# Side-chain replacements in a minibinder against an ankyrin repeat protein

The target is an ankyrin repeat domain-containing protein from Actinomycetes: MTDSDLSVLRERADKGDKDAVGELIELAAELGDMDELRCLSDGGNVTATDLLIEMAGERGDLGELRRLSDAGNVTATDQLIELATEYGDLGELRRLADKGNATAAEQLAELTAE

The starting design is a minibinder of 86 residues: SGLRAEPVEIDGEEYVEALGYPVRAARLDPKTLAFTFRIDGRVAVVIFRYDEDGRLVLRERYRYREYPELAERIVEEAIRRLRRRQ

Structure prediction before any mutation:
């Protein structure tokens, strides 16, 4: 399946074809189309948001995770902390701790004490 | 995919604990369900669609690759538990 198939599914979903939503998300995820998933996520689709988080985490895309975290997504915040800890990104952990995130503060303390 | 499961009614979103994992089951459209959970801190999403026989057929697996068998067991148990509520 191709990008033109995505365009057809998007058009069907926009026109209210309820069966097209599942096909659109499945195809976007199969193709790794982060832009389509982001569009669906911005529209409030929770599963598209979950897929976006999973793919951002797999790709190491801290920018995408930060964007979702700043918008209030708890799962994205947890994933961001995990990757920041793995990469030793103390700046990211500090920013989250300064916003009141206790887990980020704990990870920051662990990394700076060792 | 190898996994097929009995029908389950999900209206919007439902939450269930399966094998100790919190699972969110969500209806994406009339024929499509998604199951979201976390293994080892990583998000997993598993997508099912109803086939012509009315059974749920595994369509796509977005799960942490290190635990494919566990993810499948979690979803099987989640479906089983959701069906028992009905």
């Amino acid at each position: 399946m191709t990008d033109s198939d995505l365009s057809v599914l998007r058009e069907r979903a926009d026109k209210g074809d309820k069966d097209a939503v599942g096909e659109l998300i499945e195809l976007a995820a199969e193709l790794g189309d982060m832009d389509e998933l982001r569009c669906l996520s911005d529209g409030g689709n929770v599963t598209a948001t979950d897929l976006l988080i999973e793919m951002a985490g797999e790709r190491g895309d801290l920018g995408e995770l930060r964007r979702l975290s700043d918008a209030g997504n708890v799962t994205a915040t947890d994933q961001l902390i995990e990757l920041a800890t793995e990469y030793g990104d103390l700046g990211e952990l500090r920013r989250l701790a300064d916003k009141g995130n206790a887990t980020a503060a704990e990870q920051l303390a662990e990394l700076t004490a060792e | 995919s190898g996994l097929r499961a009995e029908p389950v009614e999900i209206d919007g979103e439902e939450y269930v604990e399966a094998l100790g994992y919190p699972v969110r089951a969500a209806r994406l459209d009339p024929k499509t369900l998604a199951f979201t959970f976390r293994i080892d801190g990583r998000v997993a999403v598993v997508i099912f669609r109803y086939d012509e026989d009315g059974r749920l057929v595994l369509r796509e697996r977005y799960r942490y690759r290190e635990y494919p068998e566990l993810a499948e067991r979690i979803v099987e148990e989640a479906i089983r538990r959701l069906r028992r509520r009905q």

The site is helical and strongly acidic. Target carboxylates, including Asp19, Glu23, Glu26, Asp50, Glu54 and Glu82, lie among the nonpolar side chains of Ile25, Ala29, Val46 and Leu51. The binder meets this surface with strands 2 to 5 and adjoining loops.

All structures and binding outcomes here are computed, and none has been checked by experiment. Each mutant is made from the running best, initially the starting design, and compared with it.

## Asp29Ser and Pro30Ser

Replacing both Asp29, on strand 2, and the following loop residue Pro30 with serine makes predicted binding much stronger. The original pair rests against target Lys18, and the aspartate hydrogen-bonds to the backbone of target Gly22 but sits near the like charge of Asp19. In the mutant, Ser29 touches target Asp19, while Ser30 hydrogen-bonds to it through both backbone and side chain.

Relief of repulsion probably helps, as may the backbone NH that proline lacks, although neither replacement is tested alone. This mutant becomes the running best.

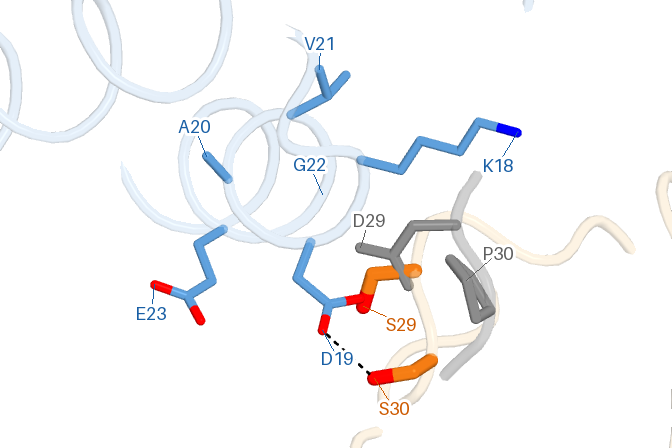
Asp29Ser and Pro30Ser beside target Lys18, Asp19 and Gly22, with old side chains gray, new ones orange and target residues blue. In every panel, a dashed line is a polar contact in that particular model; a bond that most other predictions lack is treated as absent in the text.

## Arg49Glu

Arg49Glu, on strand 4, weakens predicted binding. The arginine forms salt bridges with target Glu23 and Glu26, whereas the glutamate finds no lasting partner. Turning a positive charge negative near these carboxylates is the likely cost. Arg49 stays.

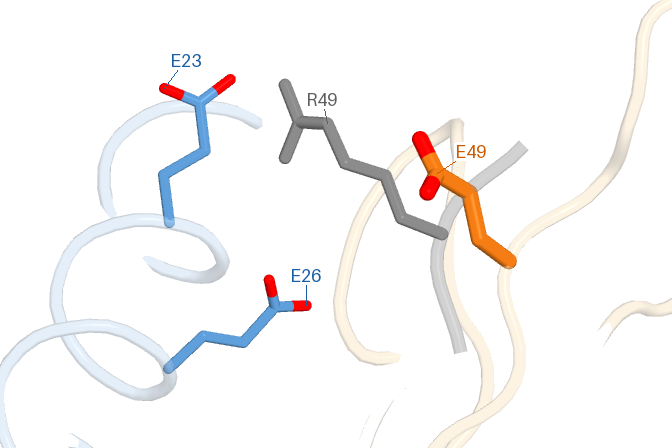
Arg49Glu with target Glu23 and Glu26.

## Thr32Ile

With Thr32Ile, on strand 3, predicted binding is much stronger. Threonine only grazes target Glu26, but isoleucine lies against both Glu23 and Glu26. Elsewhere, binder Arg63 gains contact with target Glu58.

A glutamate has methylene groups beneath its charged tip, so even an acidic patch offers nonpolar surface, which isoleucine plausibly covers better. The replacement is carried forward.

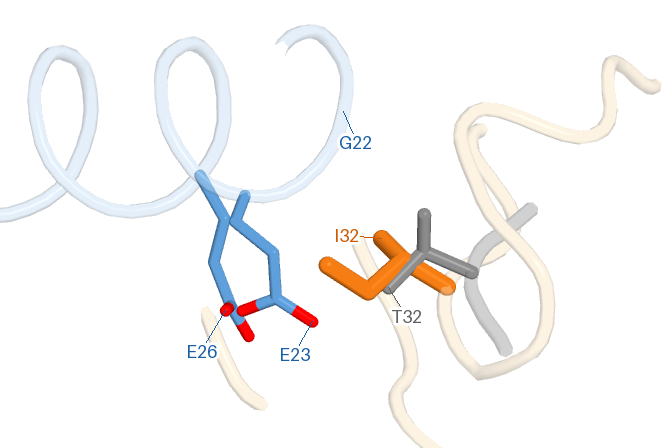
Thr32Ile with target Gly22, Glu23 and Glu26.

## Ile32Glu

At the same position, Ile32Glu leaves predicted binding much weaker. The packing against target Glu23 and Glu26 disappears, and the new carboxylate sits close to that of Glu26. Lost contact and charge repulsion probably act together. The running best keeps Ile32.

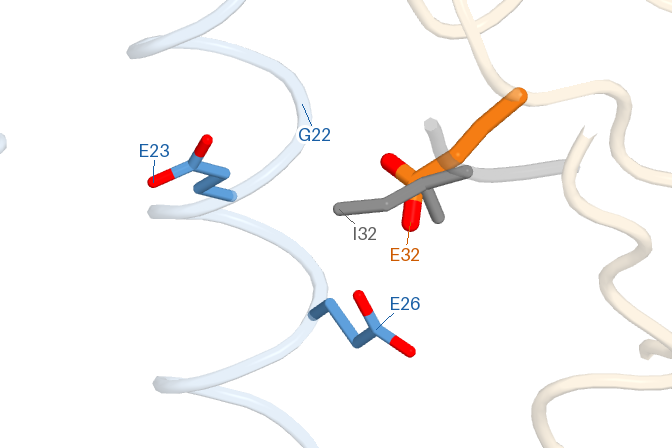
Ile32Glu with target Gly22, Glu23 and Glu26.

## Arg24Glu

Predicted binding weakens sharply with Arg24Glu, on strand 2. Arginine leans on target Val46 and hydrogen-bonds to Thr47. The shorter glutamate does neither, and it brings a negative charge near target Asp50, which presumably repels it. Arg24 is retained.

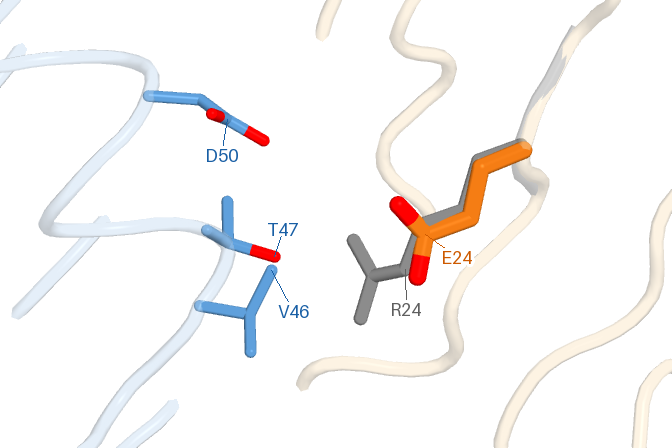
Arg24Glu with target Val46, Thr47 and Asp50.

## Arg59Phe

The strand 5 mutant Arg59Phe has much weaker predicted binding. Arginine both lies along target Glu26 and forms a salt bridge with it. Phenylalanine touches target Glu26 and Glu30 but cannot pair with their charges, and the bridge from binder Arg49 to target Glu23 is also lost. Packing alone appears insufficient here, so Arg59 remains.

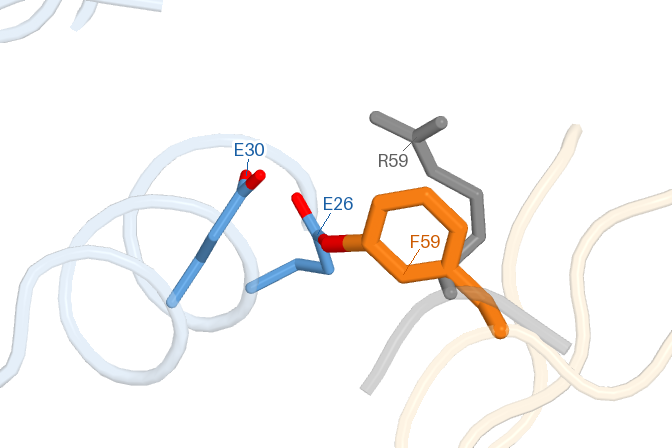
Arg59Phe with target Glu26 and Glu30.

## Val43Gln

Val43Gln, on strand 4, greatly weakens predicted binding. Valine sits against target Asp50 and Ile53. Glutamine keeps contact with Asp50, hydrogen-bonds to its backbone and reaches target Thr75, but leaves Ile53. The new bond may not repay the cost of drawing an amide out of water and giving up a nonpolar contact. Val43 stays.

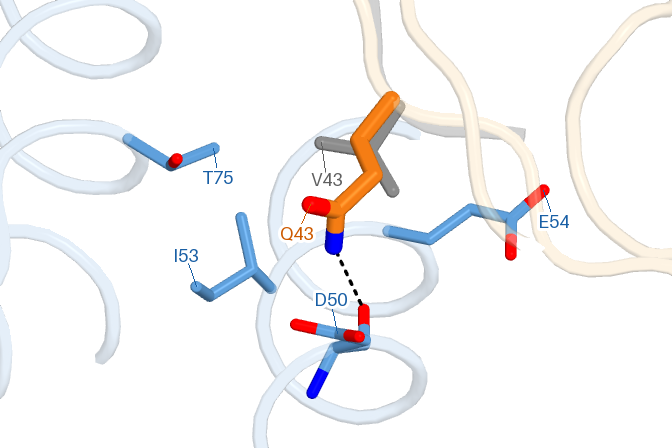
Val43Gln with target Asp50, Ile53 and Thr75.

## Ile32His and Val45Arg

When Ile32His on strand 3 is combined with Val45Arg on strand 4, predicted binding is much weaker. The mutant cannot be placed reliably on the target, so its contacts are unknown.

In the running best, Ile32 covers target Glu23 and Glu26, while Val45 nestles among target Asp50, Leu51 and Glu54 and makes a backbone hydrogen bond to Glu54. Arginine may be too bulky for that space, but the histidine could also be responsible. Neither is kept.

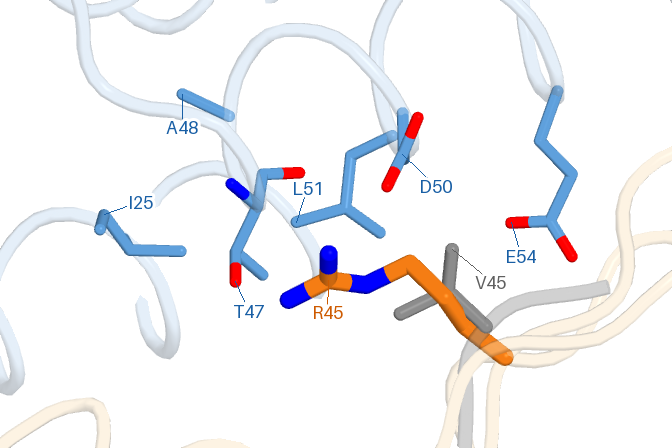
Val45Arg, with the mutant laid onto the earlier design's pose, near target Asp50, Leu51 and Glu54.

## Arg42His

Predicted binding is weaker after Arg42His, on strand 4. A salt bridge to target Glu82 becomes a hydrogen bond, and other contacts lapse, including the bridge from binder Arg59 to target Glu26. Histidine is shorter and usually neutral, which probably makes it a poorer partner for this acidic region. The arginine is retained.

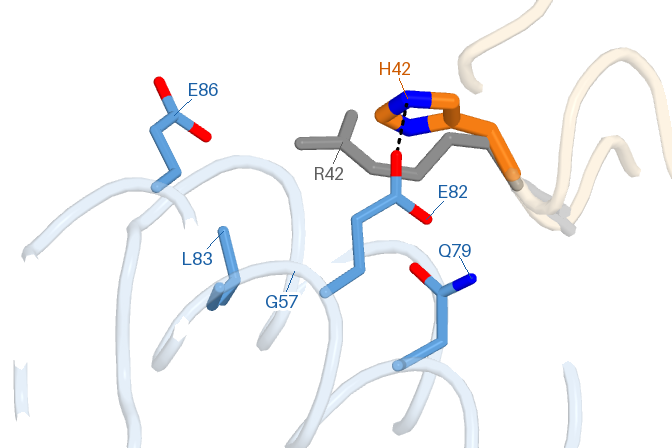
Arg42His with target Gln79, Glu82 and Glu86.

## Val43Leu

Val43Leu weakens predicted binding. Leucine preserves the contacts with target Asp50 and Ile53 and adds Thr75, so the contacts do not explain the loss. One possibility, consistent with the glutamine mutant, is that compact, beta-branched valine suits this strand position better than a longer side chain. The running best is unchanged.

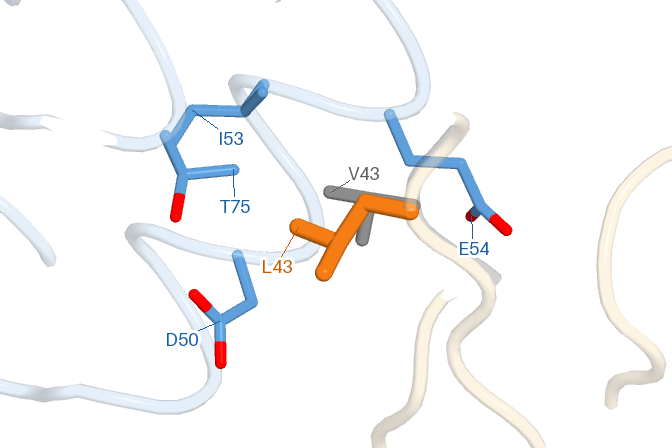
Val43Leu with target Asp50, Ile53 and Thr75.

## Asp40Glu

The loop replacement Asp40Glu leaves predicted binding about the same. Either side chain makes only glancing contact with target Glu82, so an extra methylene with the same charge seems to matter little. Asp40 stays.

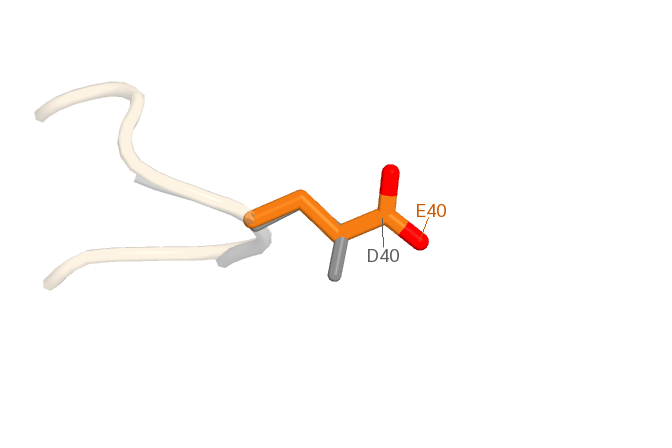
Asp40Glu, with no target residue close enough to be drawn.

## Arg49Met and Arg63Tyr

Together, Arg49Met on strand 4 and Arg63Tyr in a loop give much weaker predicted binding. Methionine loses the salt bridges to target Glu23 and Glu26 and makes no stable contact. Arg63 touches target Glu54, Met55 and Glu58, hydrogen-bonds to the backbone of Ala29, and bonds through its own backbone to Glu54. Tyrosine merely brushes Glu54.

Both replacements remove positive charge facing an acidic surface, and their shares of the loss cannot be separated. Both arginines are kept.

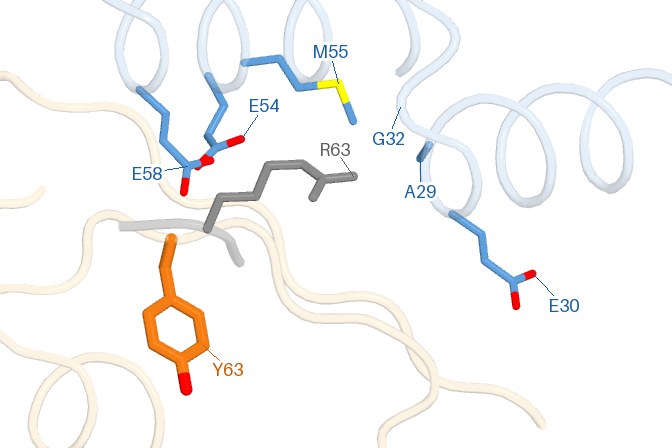
Arg63Tyr with target Ala29, Glu54, Met55 and Glu58.

## Glu60Tyr

Glu60Tyr, on strand 5, strengthens predicted binding. Glutamate touches only target Ala29. Tyrosine spreads across target Ala29, Leu51, Glu54 and Met55 and hydrogen-bonds to Glu54. The neighboring binder loop changes partners: Arg63 loses its hydrogen bonds, while Tyr62 meets target Glu54 and Tyr64 meets Glu58.

A ring tipped with a hydroxyl seems well matched to a nonpolar patch with an acidic rim, and removing a negative charge may also help. This mutant becomes the running best.

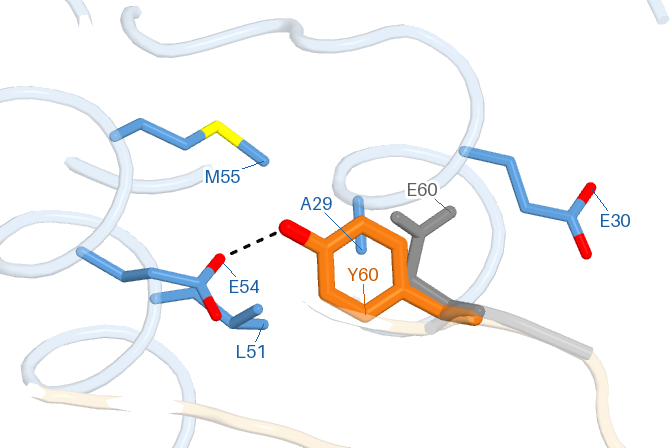
Glu60Tyr with target Ala29, Leu51, Glu54 and Met55.

## Tyr60Trp

With Tyr60Trp, predicted binding is weaker. Tryptophan touches target Ala29 and Glu30, giving up Leu51, Met55 and the hydrogen bond to Glu54. Binder Thr36 also loses its hydrogen bond to target Asp50. The position appears to favor tyrosine's shape and hydroxyl over sheer aromatic bulk, and Tyr60 remains.

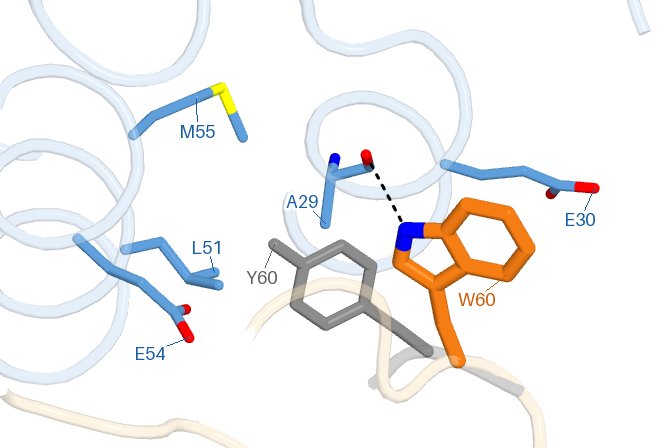
Tyr60Trp with target Ala29, Glu30, Leu51, Glu54 and Met55.

## Leu28Phe

Leu28Phe, on strand 2, makes predicted binding far weaker. Leucine fits against target Ile25 and Thr47. No dependable arrangement of the complex emerges with phenylalanine, so crowding by the larger, rigid ring is only a conjecture. Leu28 is kept.

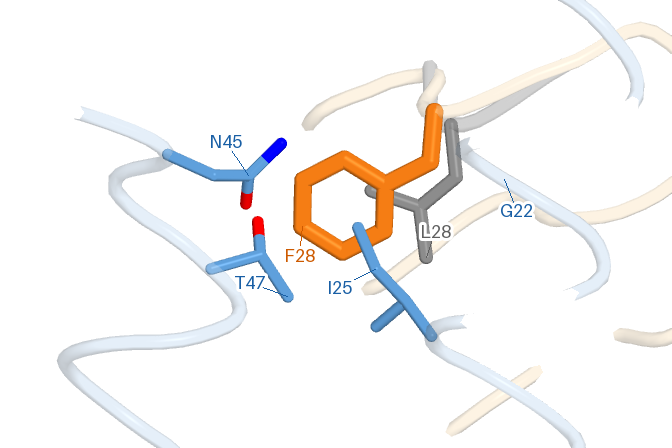
Leu28Phe, with the mutant laid onto the earlier design's pose, near target Gly22, Ile25 and Thr47.

## Arg49Lys and Tyr62Lys

Predicted binding is essentially unchanged when Arg49Lys is paired with the loop replacement Tyr62Lys. Lys49 does not sustain the salt bridges to target Glu23 and Glu26. Lys62 keeps the tyrosine's contact with target Glu54 and adds Glu58, which binder Arg63 and Tyr64 release.

The effects may cancel, or positive charge at position 49 may matter more than particular bridges, a reading that also fits the glutamate and methionine mutants. Neither lysine is carried forward.

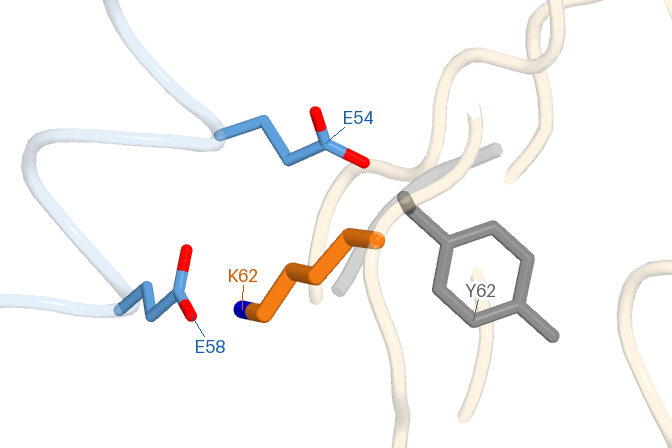
Tyr62Lys with target Glu54 and Glu58.

## Tyr64His

Tyr64His, in the same loop, makes no appreciable difference to predicted binding. Tyrosine touches target Glu54 and Glu58 and hydrogen-bonds to the Glu54 backbone, while histidine has no persistent contact. Those interactions apparently contribute little. Tyr64 stays.

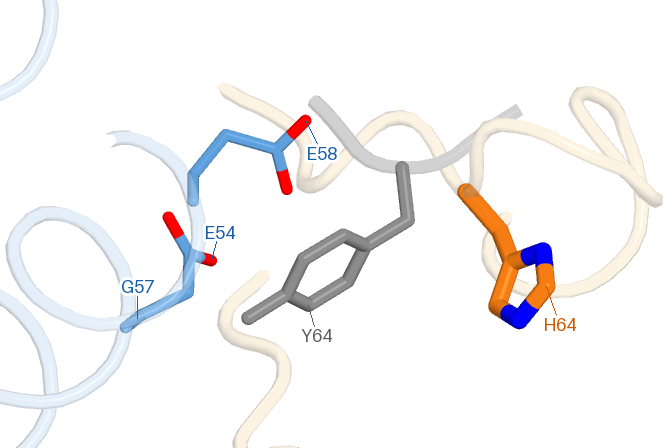
Tyr64His with target Glu54, Gly57 and Glu58.

## The resulting design

The best design overall carries Asp29Ser, Pro30Ser, Thr32Ile and Glu60Tyr. Its interface is modelled with confidence, and its predicted binding is much stronger than that of the starting design.

Its sequence is: SGLRAEPVEIDGEEYVEALGYPVRAARLSSKILAFTFRIDGRVAVVIFRYDEDGRLVLRYRYRYREYPELAERIVEEAIRRLRRRQ

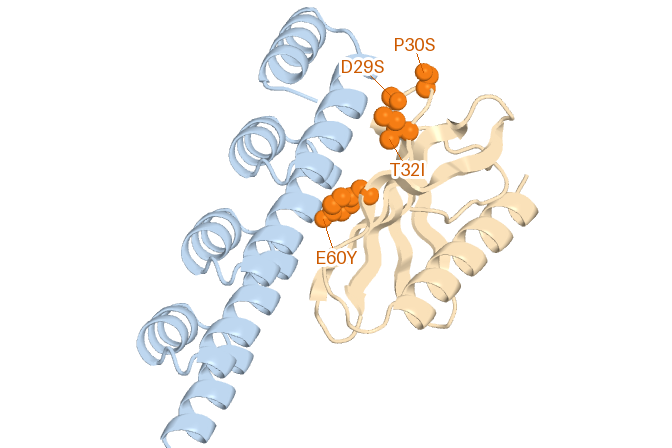
The whole final complex, with the target pale blue, the binder pale orange and the side chains that differ from the start as orange spheres.

## What the target wants from a binder

The predictions favor closely fitted side chains accompanied by positive charge. The fitted positions are binder Leu28 against target Ile25 and Thr47, Ile32 against target Glu23 and Glu26, Val43 against target Asp50 and Ile53, and Tyr60 across the patch around target Leu51 and Met55. Binder Val45 probably belongs with them, although it is never varied alone. Beside target Asp19, serines at binder positions 29 and 30 are favored as a pair.

Arginine is preferred to the alternatives tried at binder positions 24, 42 and 59. In the final model these form salt bridges with target Asp50, Glu86, and the Glu26 and Glu30 pair, respectively. Binder position 49 also appears to suit a positive residue, while loop positions 40, 62 and 64 seem more tolerant.

The predictions disfavor acidic side chains at binder positions 24, 32 and 49, and larger ones in place of Leu28, Val43 or Tyr60, even when the replacement is chemically similar.